Q: What surface of the target does this binder cover?

A: The target is a Uma2 family endonuclease from Cytophagales. The binder, a 63-residue miniprotein, pairs one strand with an exposed target strand and lays a loop and a helix over the adjoining sheet and helical surface. All structures and effects on binding here are computed, not measured.

Q: These are the starting sequences.

Target: MTASQPILKTYTFDEYVALEQSEGIRYEYWDGQVIAMAGTTKRHNRIVQSLSRILYPFAQRNGCDVYTENVRQKLKTGQRYVYPDIIYTCDSADLENDMGVWVSSPSLLVEVVSNSTQSKDFHEKRPHYTKLPSLLYYLLVSQTDYRVEVFERNVDFWKYQVIEGADAIVNLPLLAITLSLKVIYEGISLASD

Binder: MERIIRVGNKEFVLIKDEKGKIRLKSDRYSPVELSSPNTVTFYFPLDSFDYDEARQIAREIRK

The predicted pose of the binder on its target:
């Protein structure tokens, strides 16, 4: 045997969809490359559920919608599809197609992160999310602390906020959304440092 | 008034302005402020942003 070589296979979009269906697991798709997604923990799932429960009433009142499972986010460049933990869209084309399997024009994307994944999410995902012209907010929600980090779009820059503490409030004024960290983390056992 | 915070081997200067707002004096992260007791705010072009350093600055500012 010669030295091991990576076996590179590129998938068409149809082959990618068939792979997900046949294996029953989600893959990210990056210009022909597929990346299997791991399952989530109960803690991760609970935080996503809390966020969805908080966000859904805002979406209904504002003519928007929110997705938490198996709906893809399409990226601006190339043929690229990923699965953020929460996708919030107010775009009429996204809303009109209830049989659609991806969102093109989100207003808010949320990732629920650990200390080990937080820098990686910022460096690998953020550059692609900030290229989406519709995106107003990108949130990183900690699994280990009372902490939410917010990136807010402005004309020539992004505003970055680190919000910490059980009694802290996140305000997303461009969407008229308010999130309480106490509510996000209710029932979650957060370890002391 | 001025206060020094330390992140890694670098020093950053916090100043309190005439309205009592606390800001970081830095050419690199201008401006950075404690905008409420729970919130540290940065304004920046994302391509020049040292994310891991900014998170540590935010932690030190709140102390």
């Amino acid at each position: 045997m010669t030295a091991s070589q990576p076996i590179l296979k590129t998938y068409t979009f149809d082959e990618y969809v068939a792979l997900e269906q046949s294996e029953g697991i989600r893959y990210e798709y990056w210009d022909g490359q597929v990346i299997a997604m791991a399952g989530t923990t109960k803690r991760h799932n609970r935080i996503v559920q809390s966020l969805s429960r908080i966000l859904y009433p805002f979406a209904q009142r504002n003519g928007c919608d929110v997705y938490t499972e198996n709906v893809r986010q399409k990226l601006k460049t190339g043929q690229r599809y990923v699965y953020p933990d929460i996708i919030y869209t107010c775009d009429s084309a996204d809303l009109e197609n209830d049989m659609g399997v991806w969102v093109s024009s989100p207003s808010l994307l949320v990732e629920v992160v650990s200390n080990s994944t937080q820098s990686k999410d910022f460096h690998e995902k953020r550059p692609h999310y900030t290229k989406l012209p519709s995106l107003l907010y990108y949130l990183l929600v900690s699994q280990t602390d009372y902490r939410v980090e917010v990136f807010e779009r402005n004309v020539d820059f992004w505003k970055y906020q680190v919000i910490e503490g059980a009694d802290a409030i996140v305000n997303l004024p461009l969407l008229a959304i308010t999130l309480s960290l106490k509510v996000i983390y209710e029932g979650i056992s957060l370890a002391s440092d | 008034m001025e206060r020094i915070i330390r992140v890694g081997n670098k020093e950053f200067v916090l100043i309190k302005d005439e309205k009592g707002k606390i800001r970081l004096k830095s050419d690199r992260y201008s401006p950075v402020e404690l905008s409420s007791p729970n919130t540290v705010t940065f304004y920046f072009p994302l391509d020049s942003f040292d994310y891991d350093e900014a998170r540590q600055i935010a932690r030190e500012i709140r102390k």

Step one changes binder asparagine 38 to glutamine, threonine 39 to isoleucine and arginine 55 to glutamate. What happens?

A: Asn38 hydrogen-bonds to the backbone of target Glu164, Thr39 rests on target Gln161 and Ile163, and Arg55 forms a salt bridge with target Glu149, close to the like charge of Arg147. Predicted affinity decreases. Glu55 pairs with Arg147 instead, but Ile39 misses Gln161 and binder Tyr51 loses target Gln118. Those losses may outweigh the new charge pair, so the starting design stays the current lead.

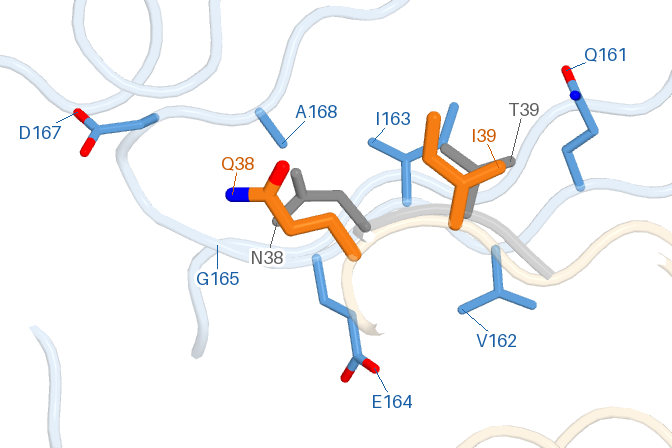
Asparagine 38 to glutamine and threonine 39 to isoleucine near target Gln161, Ile163 and Glu164, with old side chains gray, new ones orange and target residues blue. Only one of the repeated predictions is pictured each time, with dashes for its possible hydrogen bonds; the text counts only contacts that most of the models share.

Q: What about valine 13 to leucine, tyrosine 51 to leucine and arginine 62 to phenylalanine?

A: Binder Val13 has no lasting target contact. Tyr51 sits on the helix against target Phe122, Phe151 and Tyr160, hydrogen-bonding to Gln118 and Glu149, while Arg62 pairs with target Glu164. This variant is expected to be a stronger binder and becomes the current lead. Leu51 gives up the hydrogen bonds but reaches target Leu140, and Phe62 covers Val162 as well as Glu164. Added nonpolar contact may help, though no single change can be credited.

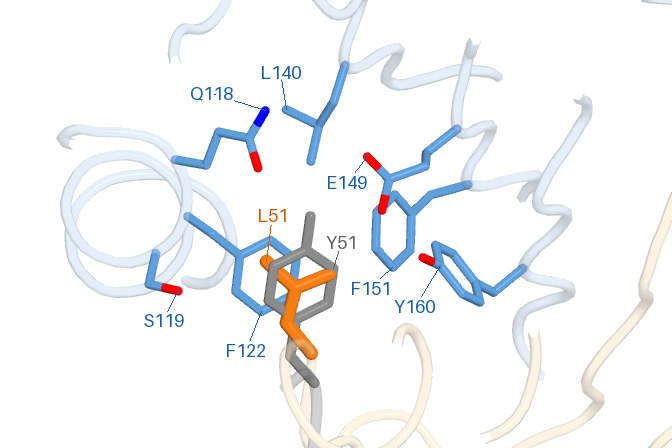
Tyrosine 51 to leucine among target Gln118, Phe122, Leu140, Glu149 and Tyr160.

Q: And alanine 54 to tyrosine, alone?

A: Ala54, on the binder's helix, lies against target Tyr160. Predicted affinity decreases sharply. Tyr54 still touches Tyr160, but binder Phe49 loses its contacts with target Phe122, Phe151 and Tyr160. The large ring probably crowds this aromatic cluster and displaces its neighbor.

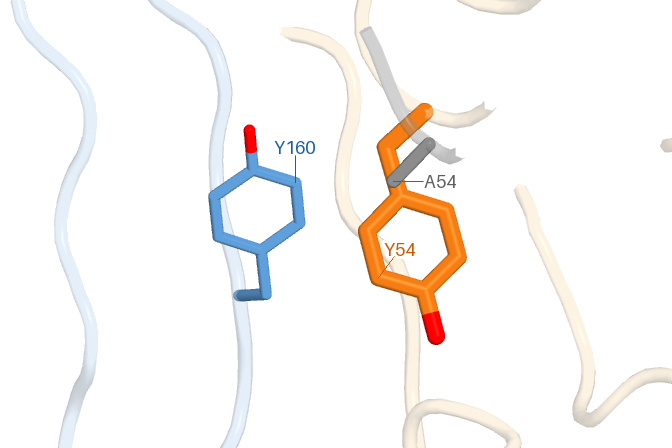
Alanine 54 to tyrosine beside target Tyr160.

Q: How do asparagine 38 to glutamate, threonine 39 to glutamine and leucine 51 to isoleucine fare?

A: Binder Asn38 and Thr39 hold the target strand around Gln161 to Glu164, and Leu51 touches target Phe122, Leu140 and Tyr160. The set is predicted to diminish binding greatly. Glu38 loses a hydrogen bond and brings negative charge near Glu164, Gln39 loses Gln161, and Ile51 trades Leu140 for Phe151. Any of these could contribute.

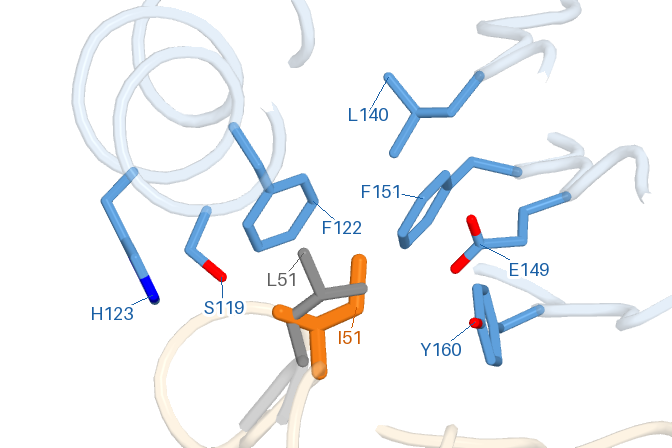
Leucine 51 to isoleucine near target Phe122, Leu140, Phe151 and Tyr160.

Q: Next come valine 40 to leucine, tyrosine 43 to methionine and leucine 46 to methionine.

A: On the binder's pairing strand, Val40 bonds through its backbone to target Val162, and Tyr43 lies on target Phe157 and Lys159. Leu46, in the following loop, contacts target Arg126, Thr130 and Trp158. A weaker binder is expected. The strand contacts survive and Met46 loses only Thr130, so the contacts explain little.

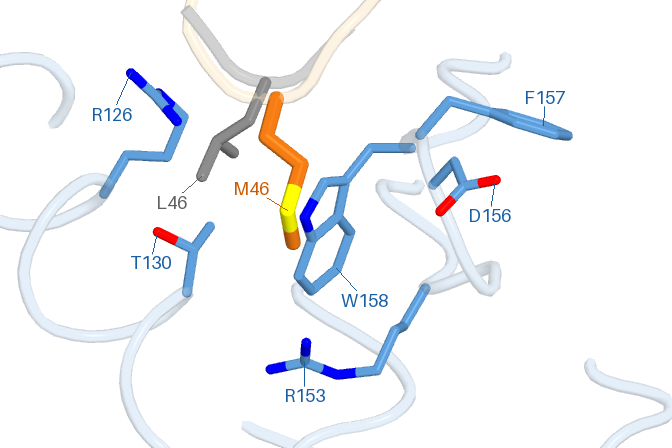
Leucine 46 to methionine near target Arg126, Thr130 and Trp158.

Q: What follows from serine 35 to tyrosine, phenylalanine 44 to isoleucine and aspartate 52 to leucine?

A: Binder Ser35 only grazes target Gln161. Phe44 nestles against target Phe151, Trp158 and Tyr160 and bonds to the Trp158 backbone, while Asp52 hydrogen-bonds to target Ser119. There is a large decrease in predicted affinity. Ile44 just brushes Trp158, and neither Tyr35 nor Leu52 holds a contact. Losing both an aromatic anchor and a polar bond is the likely cost, despite a new salt bridge from binder Arg59 to target Glu164.

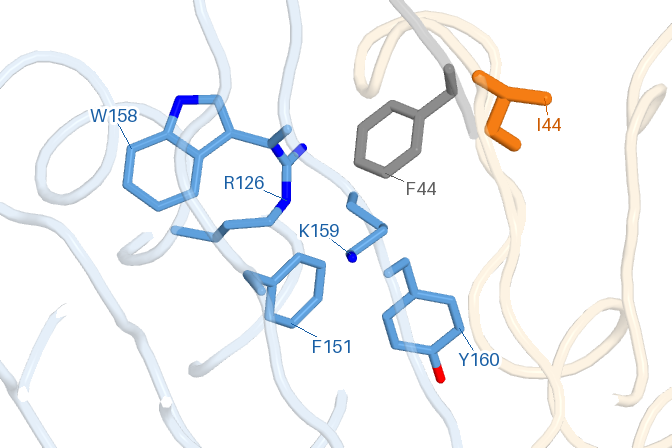
Phenylalanine 44 to isoleucine beside target Phe151, Trp158 and Tyr160.

Q: Suppose the changes are valine 40 to leucine, phenylalanine 44 to tryptophan and leucine 51 to valine?

A: Binder Val40 and Phe44 pair with the target strand, Phe44 also meets its aromatic cluster, and Leu51 spans target Phe122, Leu140 and Tyr160. These changes are predicted to diminish binding. Leu40 keeps its backbone bond, but Trp44 hardly reaches target Phe157 and Trp158, and Val51 retains only Phe122. Binder Asp52 also loses target Ser119. Tryptophan may be too bulky for its site, and valine too short.

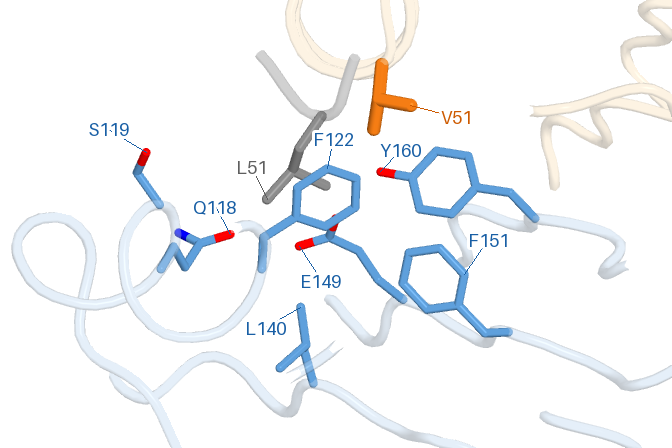
Leucine 51 to valine near target Phe122, Leu140 and Tyr160.

Q: What does alanine 58 to valine do?

A: Ala58 faces target Val162 from the binder's helix. The result is expected to be a weaker binder. Val58 keeps that contact, but binder Phe62, one turn along, loses it. The branched side chain probably props the helix away from the target.

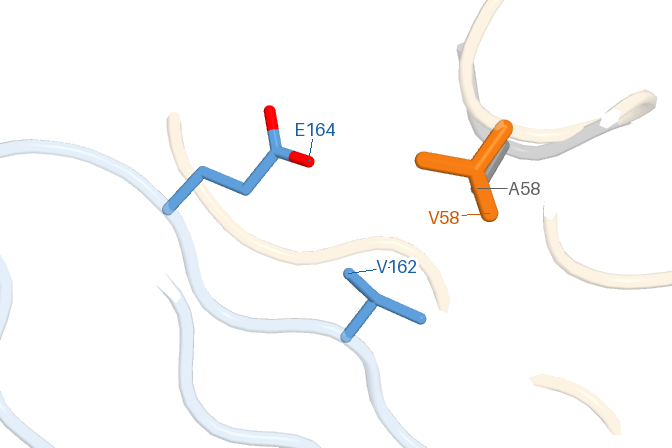
Alanine 58 to valine near target Val162 and Glu164.

Q: And leucine 46 to glutamate?

A: Binder Leu46 touches target Thr130 and Trp158, with a backbone hydrogen bond to Arg126. Predicted affinity increases, and Glu46 joins the current lead. It keeps only the Trp158 contact, so direct contacts do not explain the gain. A long acidic side chain may suit the positive charge of nearby Arg126.

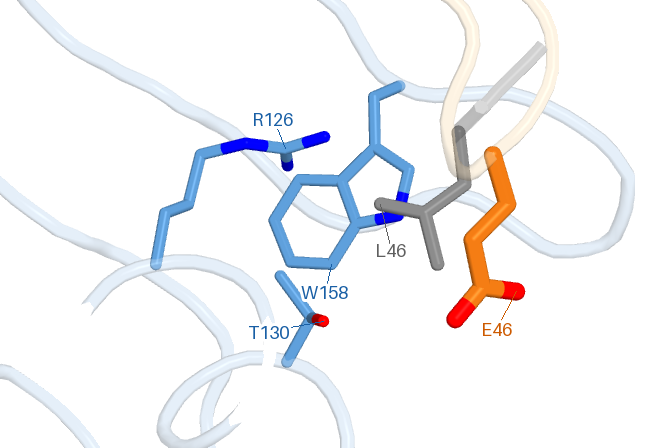
Leucine 46 to glutamate near target Arg126, Thr130 and Trp158.

Q: The next step combines threonine 39 to isoleucine, tyrosine 43 to glutamate and leucine 51 to tyrosine.

A: Binder Thr39 touches target Gln161 and Ile163, Tyr43 covers Phe157 and Lys159, and Leu51 meets Phe122, Leu140 and Tyr160. The combination is predicted to diminish binding. Ile39 keeps both partners and Glu43 loses Lys159. Tyr51 regains its hydrogen bonds to target Gln118 and Glu149, and binder Glu46 forms a salt bridge with target Arg126. With so much gained, the contacts give no clear reason for the decline.

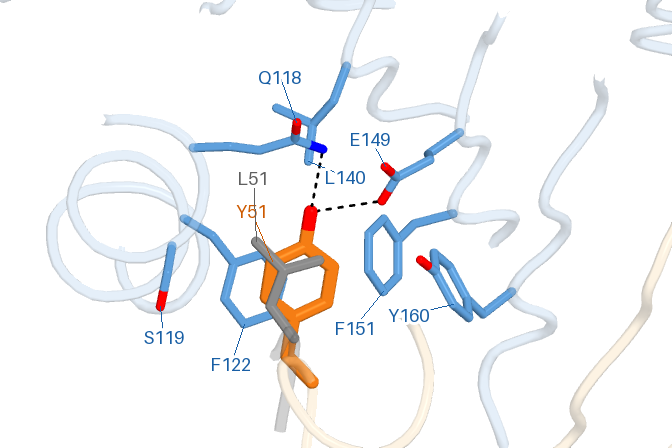
Leucine 51 to tyrosine among target Gln118, Phe122, Glu149 and Tyr160.

Q: What about threonine 41 to histidine, phenylalanine 42 to glycine and leucine 51 to tryptophan?

A: Binder Thr41 hydrogen-bonds to target Gln161, Phe42 lies on target Tyr160 and pairs with its backbone, and Leu51 sits by target Phe122. A far weaker binder is expected. The variant cannot be placed reliably on the target, so its contacts are unknown. Glycine could loosen the pairing strand, and tryptophan could overfill the pocket.

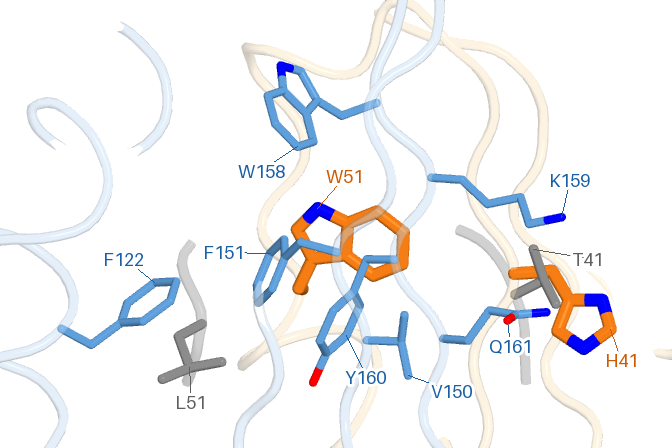
Leucine 51 to tryptophan and threonine 41 to histidine, laid onto the earlier design's pose near target Phe122, Tyr160 and Gln161.

Q: How about tyrosine 43 to glutamate and leucine 51 to tyrosine with phenylalanine 62 to arginine?

A: Binder Tyr43 covers target Phe157 and Lys159, Leu51 occupies the pocket by Phe122, and Phe62 rests on Val162 and Glu164. Predicted affinity decreases. Glu43 touches only Phe157, while Tyr51 again packs widely and makes its hydrogen bonds. Arg62 recovers the Glu164 salt bridge but leaves Val162, whose nonpolar contact may be worth more.

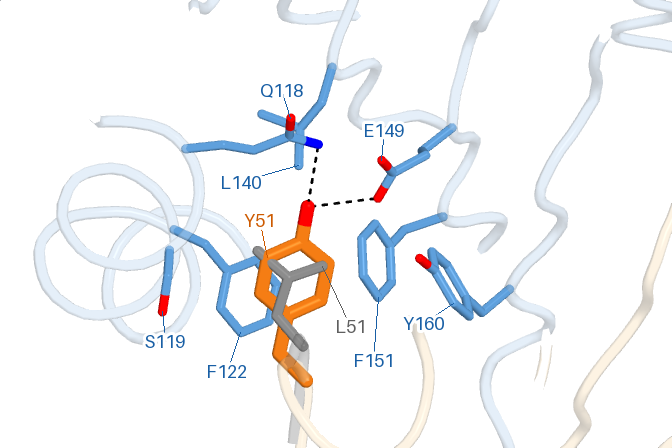
Leucine 51 to tyrosine near target Ser119, Phe122, Leu140 and Glu149.

Q: And tyrosine 43 to glutamate and leucine 51 to tyrosine with proline 31 to lysine?

A: Binder Tyr43 and Leu51 start with those same partners, and Pro31, on a neighboring binder strand, has no persistent target contact. This set is predicted to boost binding, and all three changes enter the current lead. Glu43 touches target Phe157, and Tyr51 fills the pocket while bonding to target Gln118 and Glu149. Lys31 makes no steady contact either. The other two changes also appear in both recent weaker variants, so the difference may lie in keeping Thr39 and Phe62, or in an effect of Lys31 on the binder's own fold.

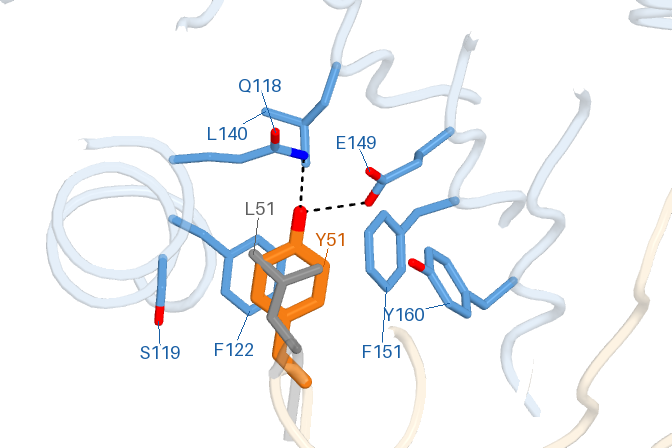
Leucine 51 to tyrosine among target Gln118, Leu140, Glu149 and Phe151.

Q: What comes of threonine 39 to valine, phenylalanine 44 to methionine and glutamate 46 to lysine?

A: Binder Thr39 lies on target Gln161 and Ile163. Phe44 now contacts target Arg126 as well as the aromatic cluster, and Glu46 hydrogen-bonds to target Trp158. The variant is expected to bind more weakly. Val39 keeps its contacts, but Met44 only skims Phe157 and Trp158, and Lys46 touches those two without the hydrogen bond. The missing ring and a positive charge near Arg126 are both plausible causes.

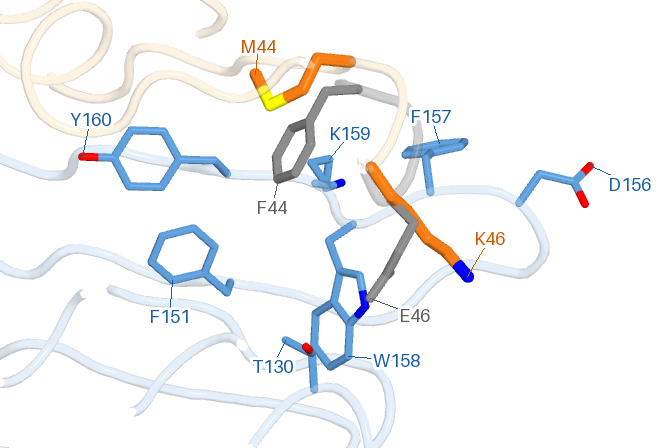
Phenylalanine 44 to methionine and glutamate 46 to lysine near target Phe151, Phe157, Trp158 and Tyr160.

Q: Now take glutamate 43 to isoleucine, glutamate 46 to valine and phenylalanine 62 to tyrosine.

A: Binder Glu43 touches target Phe157, Glu46 bonds to Trp158, and Phe62 covers Val162 and Glu164. Predicted affinity goes down. Ile43 adds contact with target Lys159 and Tyr62 bonds to the Val162 backbone, but Val46 loses the bond to Trp158. Removing two negative charges near target Lys159 and Arg126 may outweigh the gains.

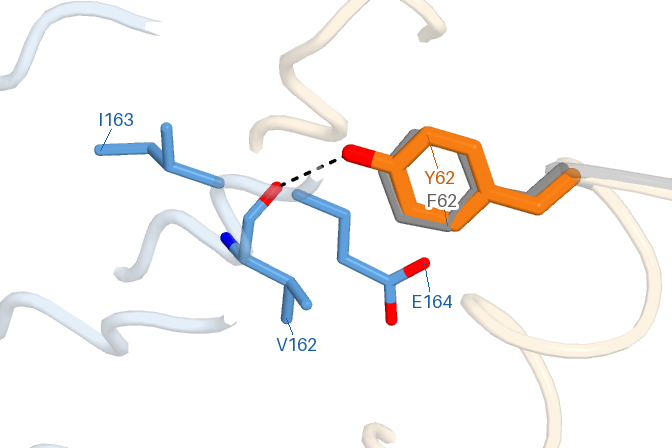
Phenylalanine 62 to tyrosine beside target Val162, Ile163 and Glu164.

Q: What about phenylalanine 42 to valine, glutamate 46 to aspartate and aspartate 52 to tyrosine?

A: Binder Phe42 lies on target Tyr160, while Glu46 and Asp52 hydrogen-bond to target Trp158 and Ser119, respectively. These changes are predicted to diminish binding severely. Val42 still meets Tyr160, but Asp46 and Tyr52 have no stable contacts, and binder Phe44 loses target Arg126. Aspartate may be too short at 46, suggesting that charge alone is insufficient, though the other changes could be responsible.

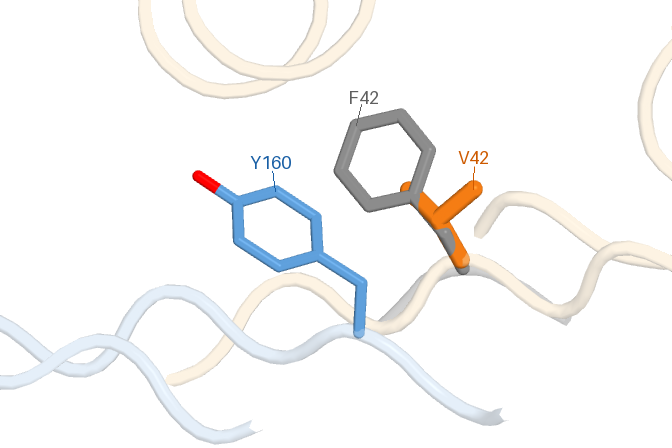
Phenylalanine 42 to valine beside target Tyr160.

Q: And phenylalanine 42 to leucine, tyrosine 51 to isoleucine and phenylalanine 62 to arginine?

A: Binder Phe42 contacts target Tyr160, Tyr51 fills the pocket between Gln118 and Glu149, and Phe62 covers Val162 and Glu164. Predicted affinity decreases steeply. Leu42 keeps Tyr160, but Ile51 touches only target Phe122 and His123, and Arg62 has just its Glu164 salt bridge. Removing three rings at once probably leaves too much surface poorly packed.

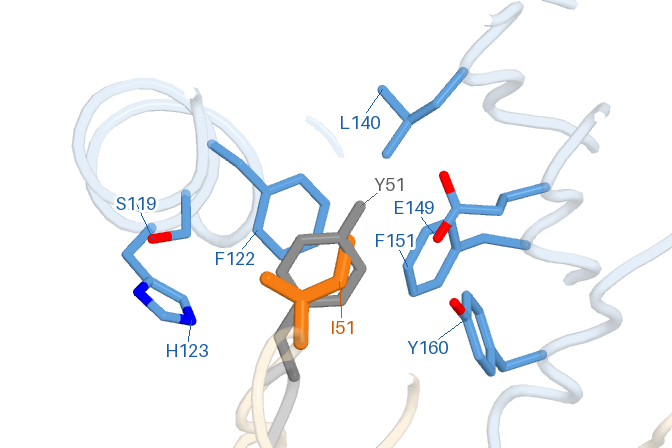
Tyrosine 51 to isoleucine near target Phe122, His123, Glu149 and Tyr160.

Q: Which design comes out best overall?

A: The lead from step thirteen, which is expected to be a much stronger binder than the start and has a confidently predicted interface. It carries Leu13, Lys31, Glu43, Glu46 and Phe62, with the original Tyr51 restored.

Its sequence is: MERIIRVGNKEFLLIKDEKGKIRLKSDRYSKVELSSPNTVTFEFPEDSFDYDEARQIAREIFK

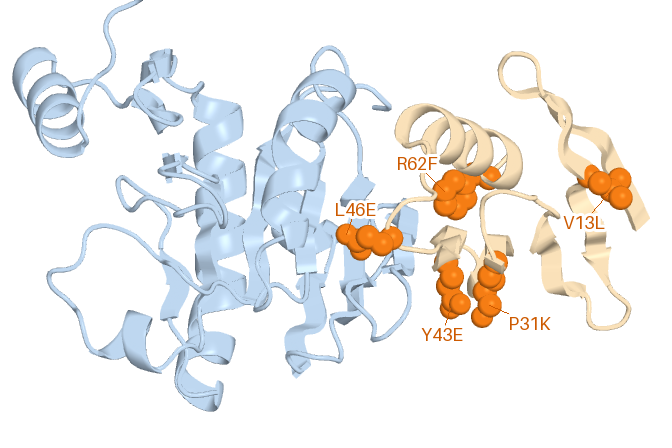
The final complex, with the target pale blue, the binder pale orange and side chains that differ from the start as orange spheres.

Q: So what does this target want from a binder?

A: The predictions favor a strand whose positions 38, 40, 42 and 44 pair with the target backbone from Glu164 to Trp158. Phenylalanines at binder positions 42, 44 and 49 suit the target's aromatic cluster of Phe122, Phe151, Trp158 and Tyr160. Tyrosine at 51 offers both packing and hydrogen bonds, although leucine also appears in improved designs.

Around that core, they favor glutamate at binder position 46 near target Trp158 and Arg126, aspartate at 52 for Ser119, and phenylalanine at 62 over Val162. Alanines at 54 and 58 seem to let the helix sit close.

Extra bulk at 54 or 58 is the clearest thing to avoid, since each is predicted to diminish binding on its own. Replacing binder Thr39, Phe42, Phe44 or Asp52, or putting valine or isoleucine at 51, also accompanies weaker predicted binding, though only in combination with other changes.